# A nanobody against archaeal elongation factor 1-beta

The target was elongation factor 1-beta from a Euryarchaeota archaeon.

Target sequence: MGTVSVIYRVLPQDVETNIETIMEEIKKAVPSDVTLRGMQVKDVAFGLKEVLVAVLMKDEGGKADEVEKKLSTISGVGSVDVLDITLV

Starting nanobody, numbered sequentially along the chain: EVQLQASGGGLVQAGGSLRLSCAASRSISSFFAMGWYRQAPGKQRELVASIFRGGITNYPDSVKGRFAISRDNAENTVYLQMNSLKPEDTAVYYCNTLSSSGGEFWGQGTQVTVSS

A model of the two together, with the target as the first chain:
């Protein structure tokens, strides 16, 4: 079985959280066996910005949840959601 | 599902004050963020105040110093205190929330009209 593409939505905890710092921490948090395809910053609500994080990983049970958990532990992150999982 | 009930709008003279209330159908302590937007006729909806779970607030320059958002977790209610009101504050005011899972919920609007 092949590779999955996953898109995460990462929200900072408030407007005082530096989005660039969050992005640098995301790069560090992605495991070495997961490929970071890119990140995109978008405006959302309440004056917040979000980071959409695109990754590639092996289609292994629980891997997407493991990455989601790692992203959720980043200081200043308020929310992480999985927006899409696609076999590629 | 969350239901939000906004109230407290009305007609007020310039320089006056109003307090808007937004009552939630469930505990607000679990919401990631809560806030108020307004929309005047022919204009896009704009943020006027937000409050995050940790207590940080945010205001655009147009209302900073005049408006204050607060919450009462025991009453499941978010408030917007509006002081020194100006005719340009005339709009329909909406409260909304962002859940920790990323879902957004909106209340019905309450009209605020500020006469000169």
């Amino acid at each position: 079985m092949g590779t999955v593409s996953v898109i995460y939505r990462v929200l900072p905890q408030d407007v005082e959280t530096n989005i660039e710092t969050i992005m640098e921490e995301i790069k560090k948090a992605v495991p070495s066996d997961v490929t970071l395809r890119g990140m995109q910053v978008k405006d959302v609500a309440f004056g917040l910005k979000e980071v959409l994080v695109a990754v590639l990983m092996k289609d292994e049970g629980g891997k997407a949840d493991e990455v989601e958990k790692k992203l959720s532990t980043i200081s200043g992150v308020g929310s992480v959601d999985v927006l899409d999982i696609t076999l590629v | 599902e969350v239901q939000l009930q906004a109230s407290g709008g009305g007609l007020v003279q310039a320089g006056g004050s109003l307090r808007l209330s937004c009552a939630a159908s469930r505990s607000i302590s679990s919401f990631f963020a809560m806030g108020w937007y307004r929309q005047a006729p022919g204009k896009q909806r704009e943020l006027v105040a937000s409050i995050f779970r940790g207590g940080i607030t945010n205001y655009p320059d147009s209302v900073k110093g005049r408006f204050a958002i607060s919450r009462d977790n025991a009453e499941n209610t978010v408030y917007l205190q509006m002081n020194s009101l100006k005719p340009e504050d005339t709009a329909v005011y909406y409260c909304n929330t962002l859940s920790s899972s990323g879902g957004e919920f909106w209340g019905q609007g309450t009209q605020v009209t500020v006469s000169s």

All structures and binding effects described here were computed rather than measured, and may be mistaken.

## CDR1 and the neighboring loops

The first variant combined the nanobody mutations T57I in CDR2 and G102F in CDR3. T57 had only grazed target V15, and G102 had lain at the edge of target R9 and D81. By the score, the variant was about level with the starting design, which remained the running best. It could not be placed reliably on the target, so nothing showed whether either hydrophobic side chain had found a partner.

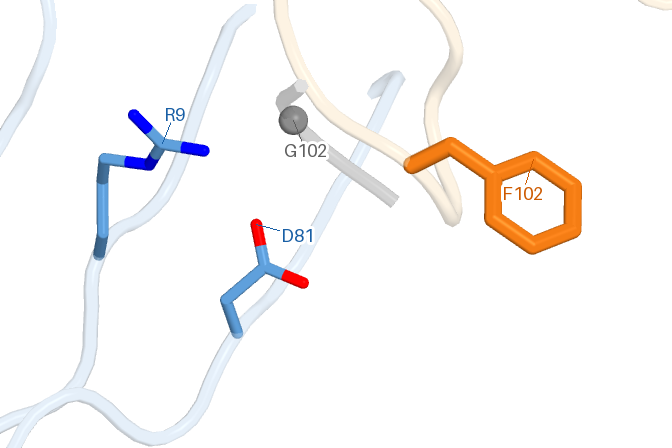
G102F beside target R9 and D81, with the variant laid onto the earlier design's pose; in close-ups the old side chain is gray, the new one orange and the target's residues blue. Each close-up shows one of several predicted models, with close polar atoms joined by dashes; the text goes by what most predictions agree on, which may be fewer bonds.

M34V shortened a CDR1 methionine that had made only faint contact with target F46. The mutation was predicted to strengthen binding and became part of the running best. Valine was just as remote from F46, but its neighbors shifted. Binder Y37 now packed against F46, L98 reached target V44, and the backbone of S101 formed a hydrogen bond to target R9. Binder S50 lost its hydrogen bond to the F46 backbone, and F52 lost its contact with that residue. The benefit was probably indirect, perhaps because a branched side chain supported the loops differently.

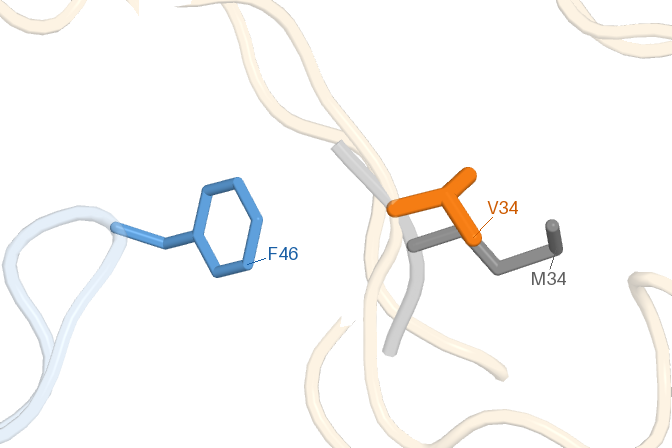
M34V and target F46.

S50I and S100Q were tried together. In CDR2, S50 had rested against target F46, while in CDR3 the backbone of S100 had hydrogen-bonded to target S79. The pair was predicted to destabilize the complex greatly and was dropped. No dependable pose emerged. Both mutations enlarged a small residue already touching the target, so crowding at either site was plausible.

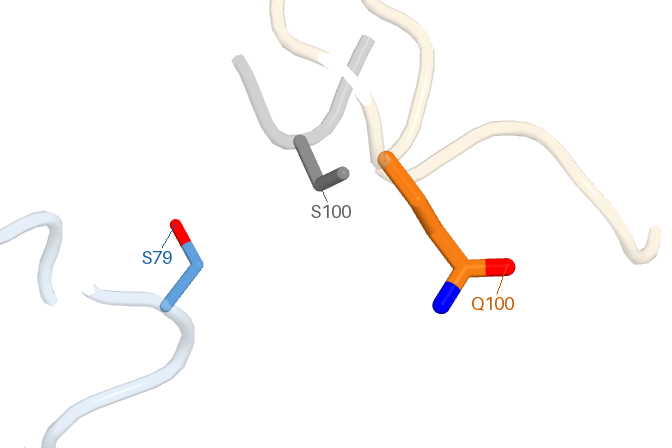
S100Q near target S79, with the variant laid onto the earlier design's pose.

F32I replaced a CDR1 aromatic ring that had spread across target L11, P12, Q13, L48 and G78. This variant was superior by the score and took over as the running best. Isoleucine retained only L11 and G78, so the contacts alone did not explain the gain. A compact hydrophobic group may have suited this surface with less strain than a rigid ring.

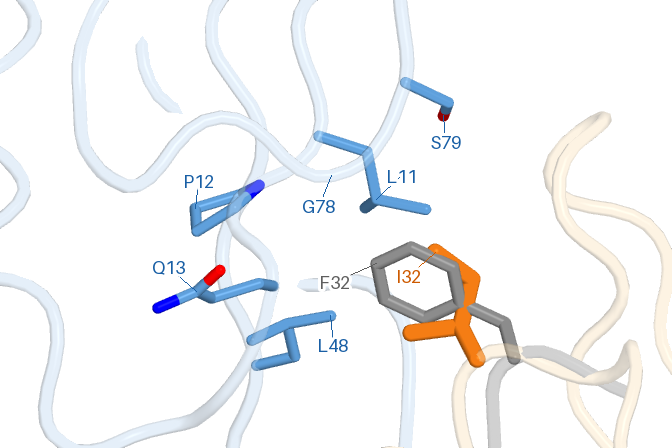
F32I among target L11, P12, Q13, L48, G78 and S79.

## CDR2, CDR3 and the surface around target F46

The next variant carried F52L in CDR2 and E104M in CDR3. F52 had lain against target D14, V15 and L48, and E104 against target A45. Predicted binding weakened sharply, and neither mutation was kept. The model gave no trustworthy arrangement of the two chains. Leucine may have been a poor substitute for a broad ring bridging two target segments, although the methionine could also have been responsible.

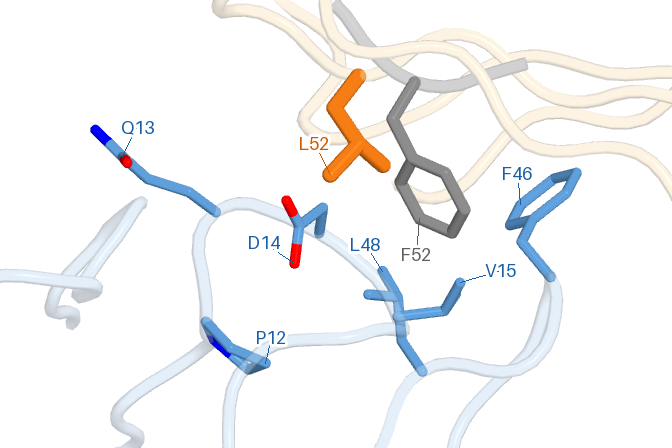
F52L with target P12, Q13, D14, V15, F46 and L48.

A33S added a hydroxyl to a CDR1 alanine that had touched target F46, and the accompanying S100R altered the serine whose backbone had bonded to target S79. The result was far inferior by the score, leaving the running best unchanged. Its binding mode was unresolved. Burying a hydroxyl against a phenyl ring can be costly, and a long, charged arginine may have fitted poorly where serine had sat.

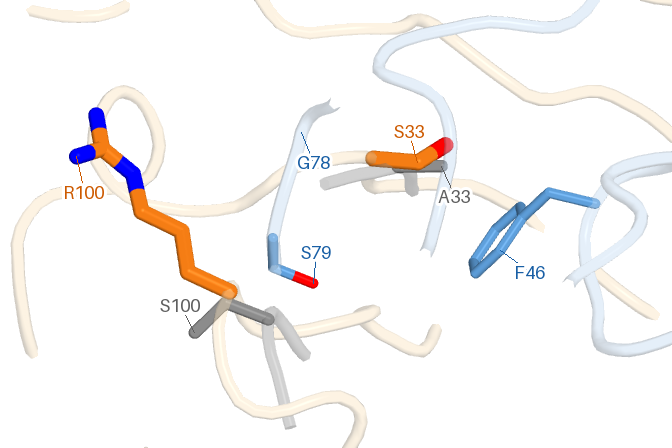
S100R and A33S with target F46, G78 and S79.

T97F and S101Y introduced two aromatic rings into CDR3. T97 had barely reached target F46, and in this model S101 had only brushed target R9 and D81. Together they were predicted to destabilize the complex severely, and both were discarded. With no reliable pose, the cause remained uncertain. One or both rings may have disturbed the loop, since a residue with little target contact can still matter for shape.

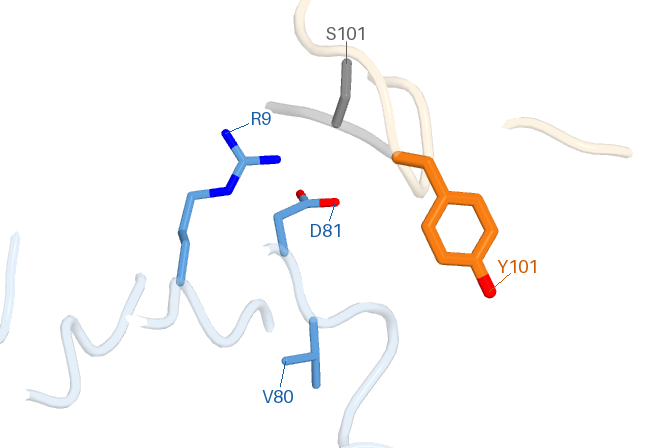
S101Y near target R9, V80 and D81.

## The two ends of CDR3

N96L and E104I exchanged polar side chains for hydrophobic ones at opposite ends of CDR3. N96 had packed against target F46, and E104 against target A45. The combination was predicted to stabilize the complex and became the running best. Leucine and isoleucine kept the same respective partners, which suggested a gain from chemistry. Amides and carboxylates give up favorable interactions with water when buried against nonpolar groups, whereas hydrocarbon side chains benefit from burial.

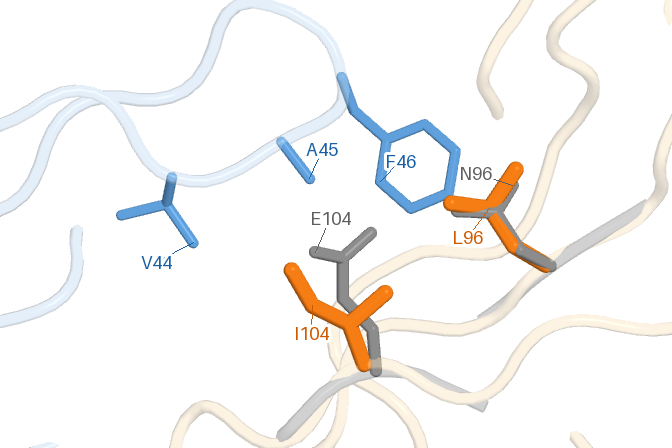
E104I and N96L with target V44, A45 and F46.

L96N then restored asparagine in place of the leucine that had met target F46, leaving I104 intact. This reversion was far inferior by the score, so leucine stayed. Asparagine still touched F46. Because the two side chains are similar in size, the comparison pointed to hydrophobic character as the important property at position 96. It also showed that E104I was not sufficient for the preceding gain.

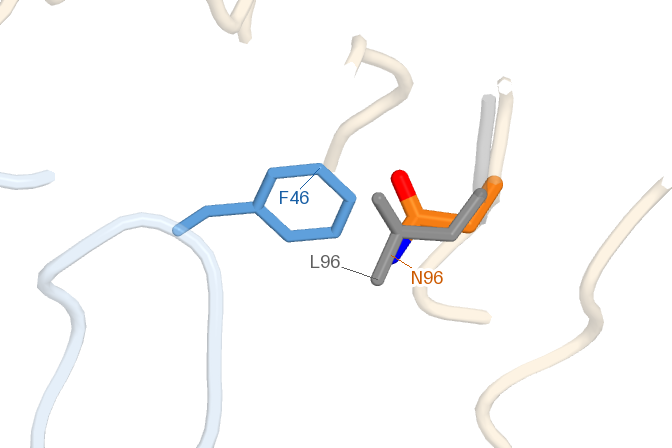
L96N against target F46.

## CDR2 at the target's D14–E16 loop, and the tip of CDR3

F52V and N58V placed two valines in CDR2. F52 had contacted target D14, V15 and L48, while N58 had touched V15 and hydrogen-bonded to the backbone of target F46. The variant was predicted to weaken binding greatly and was set aside. V52 reached only V15, and V58 had no lasting partner. Binder I56 lost target D14 and E16, and S100 lost its bond to target S79.

Some new interactions appeared. Binder R53 formed a salt bridge with target D14 and a hydrogen bond to the Q13 backbone, and binder L98 met target L48. These apparently could not compensate for what had been lost.

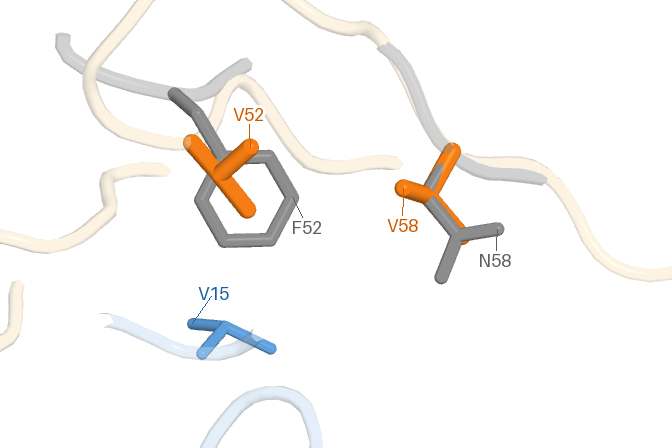
F52V and N58V near target V15, with the old binder laid onto the new pose.

I56A was paired with S100R. I56 in CDR2 had leaned on target D14 and E16, and S100 had supplied its backbone bond to target S79. A large loss of predicted stability followed, and the running best stood. No pose could be assigned with confidence. Alanine may have been too short to reach the target loop, but S100R had now appeared in two very unfavorable variants and could have accounted for the loss itself.

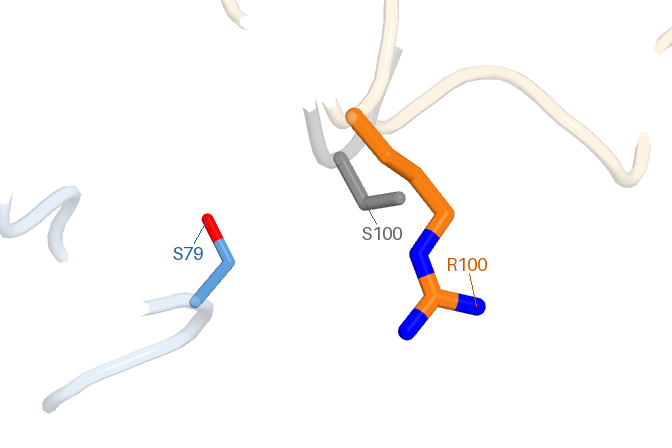
S100R beside target S79.

Another variant joined L96D and G102W in CDR3. L96 had rested on target F46, whereas G102 had only skimmed target R9 and L11. The design proved far inferior by the score and was not retained. Its placement on the target was uncertain. Since even a neutral amide had been costly at position 96, a carboxylate beside F46 was a likely liability. The effect of tryptophan could not be separated from it.

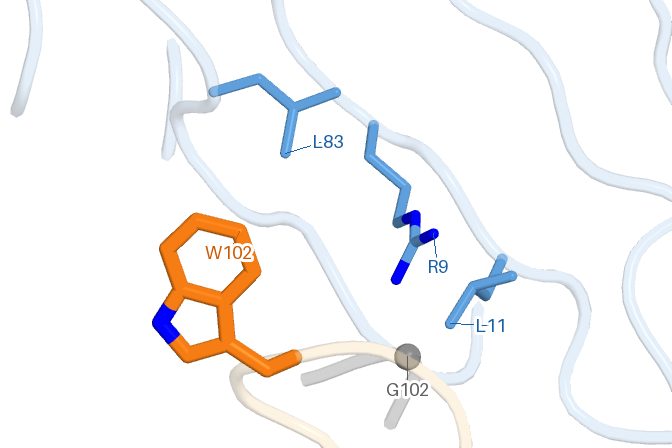
G102W with target R9, L11 and L83.

F52R and I56H made CDR2 more polar. F52 had covered target D14, V15 and L48, and I56 had adjoined target D14 and E16. Binding was predicted to be much weaker, so both original residues remained. No convincing pose was found. Arginine might seem a natural partner for an acidic loop, but the mutations also removed hydrophobic surface, including the ring beside V15 and L48. That packing may have mattered more than complementary charge.

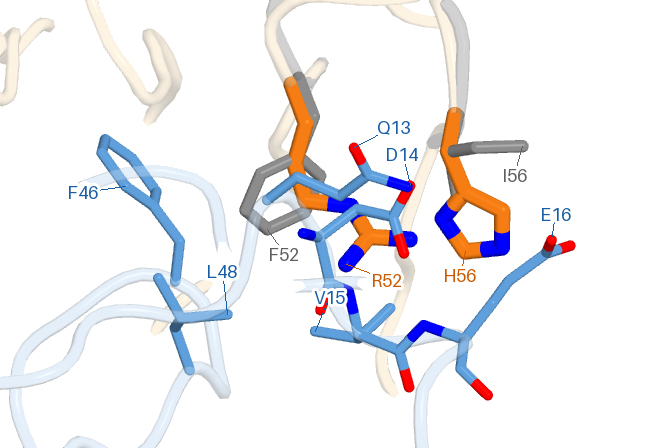
F52R and I56H with target Q13, D14, V15, E16, F46 and L48, the variant laid onto the earlier design's pose.

I56M came together with G102A. I56 had packed against target D14 and E16, while G102 had made only glancing contact with target R9 and L11. The pair was predicted to strengthen binding and was adopted as the running best. M56 kept both acidic neighbors and added V15, and A102 packed against R9. Binder F52 regained target F46, and R53 hydrogen-bonded to the backbone of target G78, although N58 lost both V15 and its bond to the F46 backbone.

Flexible methionine may have followed the target loop more closely, while alanine may have filled a small gap and restrained CDR3. Neither mutation was tested alone, so the credit could not be divided.

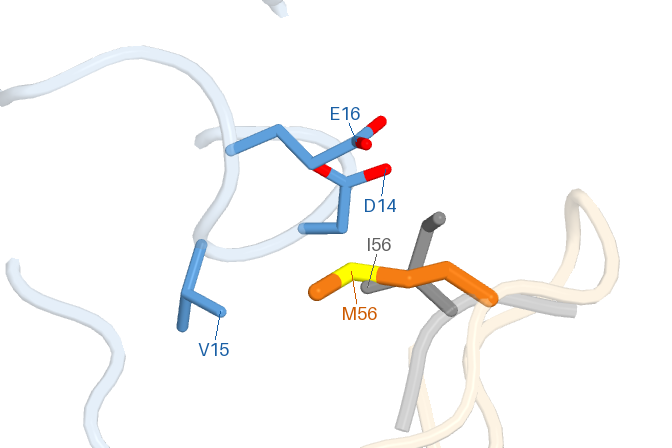
I56M against target D14, V15 and E16.

## CDR3 along the target's strands

S101R lengthened a CDR3 residue whose backbone had hydrogen-bonded to target R9. The variant was inferior by the score and was not carried forward. Arginine only grazed R9 and D81, forming no salt bridge with the aspartate, and the backbone bond to R9 passed to binder S100. S100 in turn lost target S79, A102 lost R9, and I32 lost target L11. The larger residue seemed to have displaced the loop, and repulsion from R9 may have contributed.

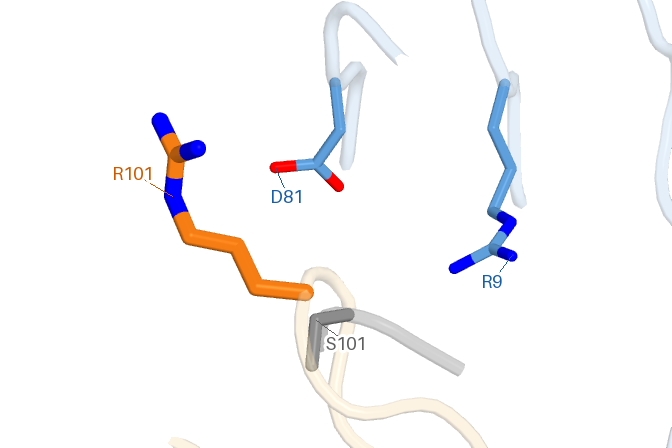
S101R near target R9 and D81.

S101R was also combined with L96N, changing both the serine bonded to target R9 and the leucine against target F46. The predicted destabilization was large, and the running best was unchanged. N96 still met F46, while R101 again hardly touched R9 and D81. Binder S100 once more traded target S79 for R9, and I32 lost both target L11 and G78. The deeper loss than with S101R alone was consistent with an added penalty for polarity at position 96.

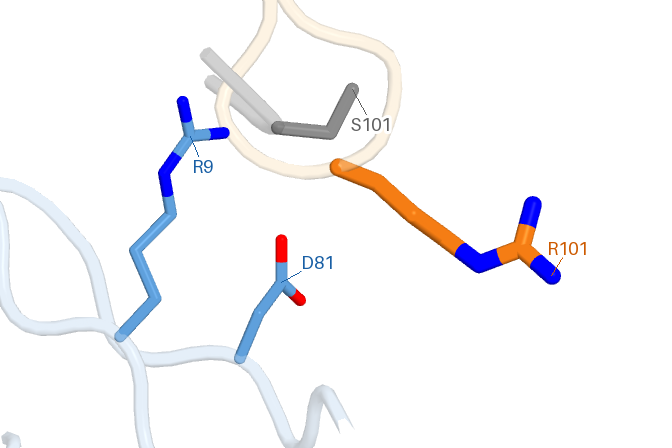
S101R, from the variant also carrying L96N, with target R9 and D81.

S100H put an imidazole ring on the residue whose backbone had bonded to target S79. This single mutation was predicted to weaken binding markedly, and serine was retained. H100 packed against S79, but its backbone bonded to target R9 instead. Farther away, binder I32 lost target G78 and F52 lost target F46. Together with the paired glutamine and arginine variants, this suggested that position 100 needed a small side chain to keep CDR3 seated.

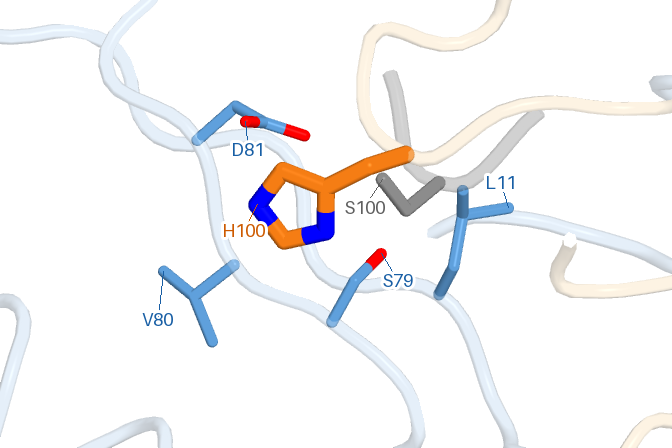
S100H with target L11, S79, V80 and D81.

L96N was tested alone again, now alongside M56 and A102, replacing the leucine that had packed against target F46. It was far inferior to the running best by the score and was rejected. As before, asparagine preserved the contact. The repeated result supported the inference that F46 favored a nonpolar neighbor here.

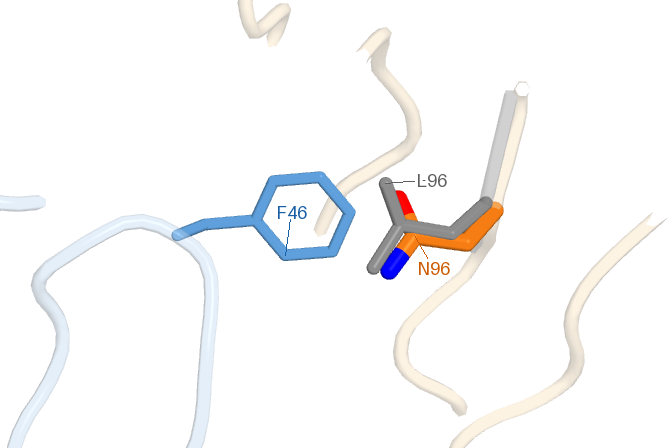
L96N beside target F46.

## The whole complex

The best design overall carried F32I, M34V, I56M, N96L, G102A and E104I. It was far superior to the starting nanobody by the score, although its interface was predicted with only moderate confidence.

Final sequence: EVQLQASGGGLVQAGGSLRLSCAASRSISSFIAVGWYRQAPGKQRELVASIFRGGMTNYPDSVKGRFAISRDNAENTVYLQMNSLKPEDTAVYYCLTLSSSAGIFWGQGTQVTVSS

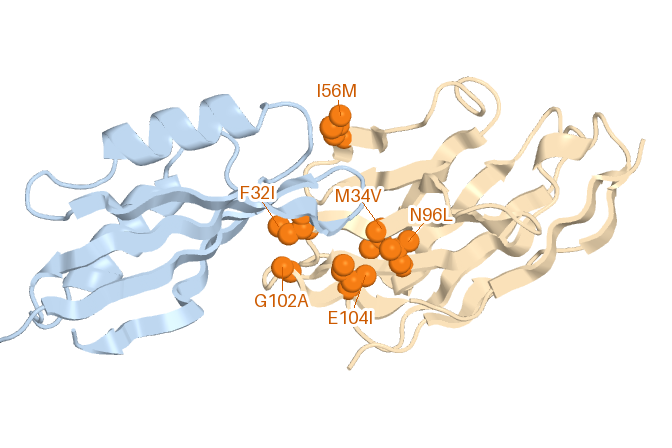
The whole final complex, with the target pale blue, the binder pale orange and the side chains that differ from the start as orange spheres.

## What the target wants from a binder

The predictions favored a largely hydrophobic enclosure for target F46, formed by binder A33, Y37, L47, S50, F52, L96 and L98, with Y37 also bonding to the F46 backbone. Leucine at 96 had the clearest support, and I104 extended the nonpolar surface over target V44 and A45. In CDR1, isoleucine at 32 was preferred against target L11 and G78, and valine at 34 seemed to help indirectly.

At the target's D14–E16 loop, the predictions favored F52 and M56, though the evidence came from paired mutations. Along the strands bearing target R9 and S79, they favored small residues: serines at 100 and 101 making backbone hydrogen bonds, and alanine at 102.

The changes to avoid were a polar residue at 96, bulky residues at 100 or 101 and, less certainly, replacement of the ring at 52. Arginines introduced near the target's acidic residues brought no predicted benefit.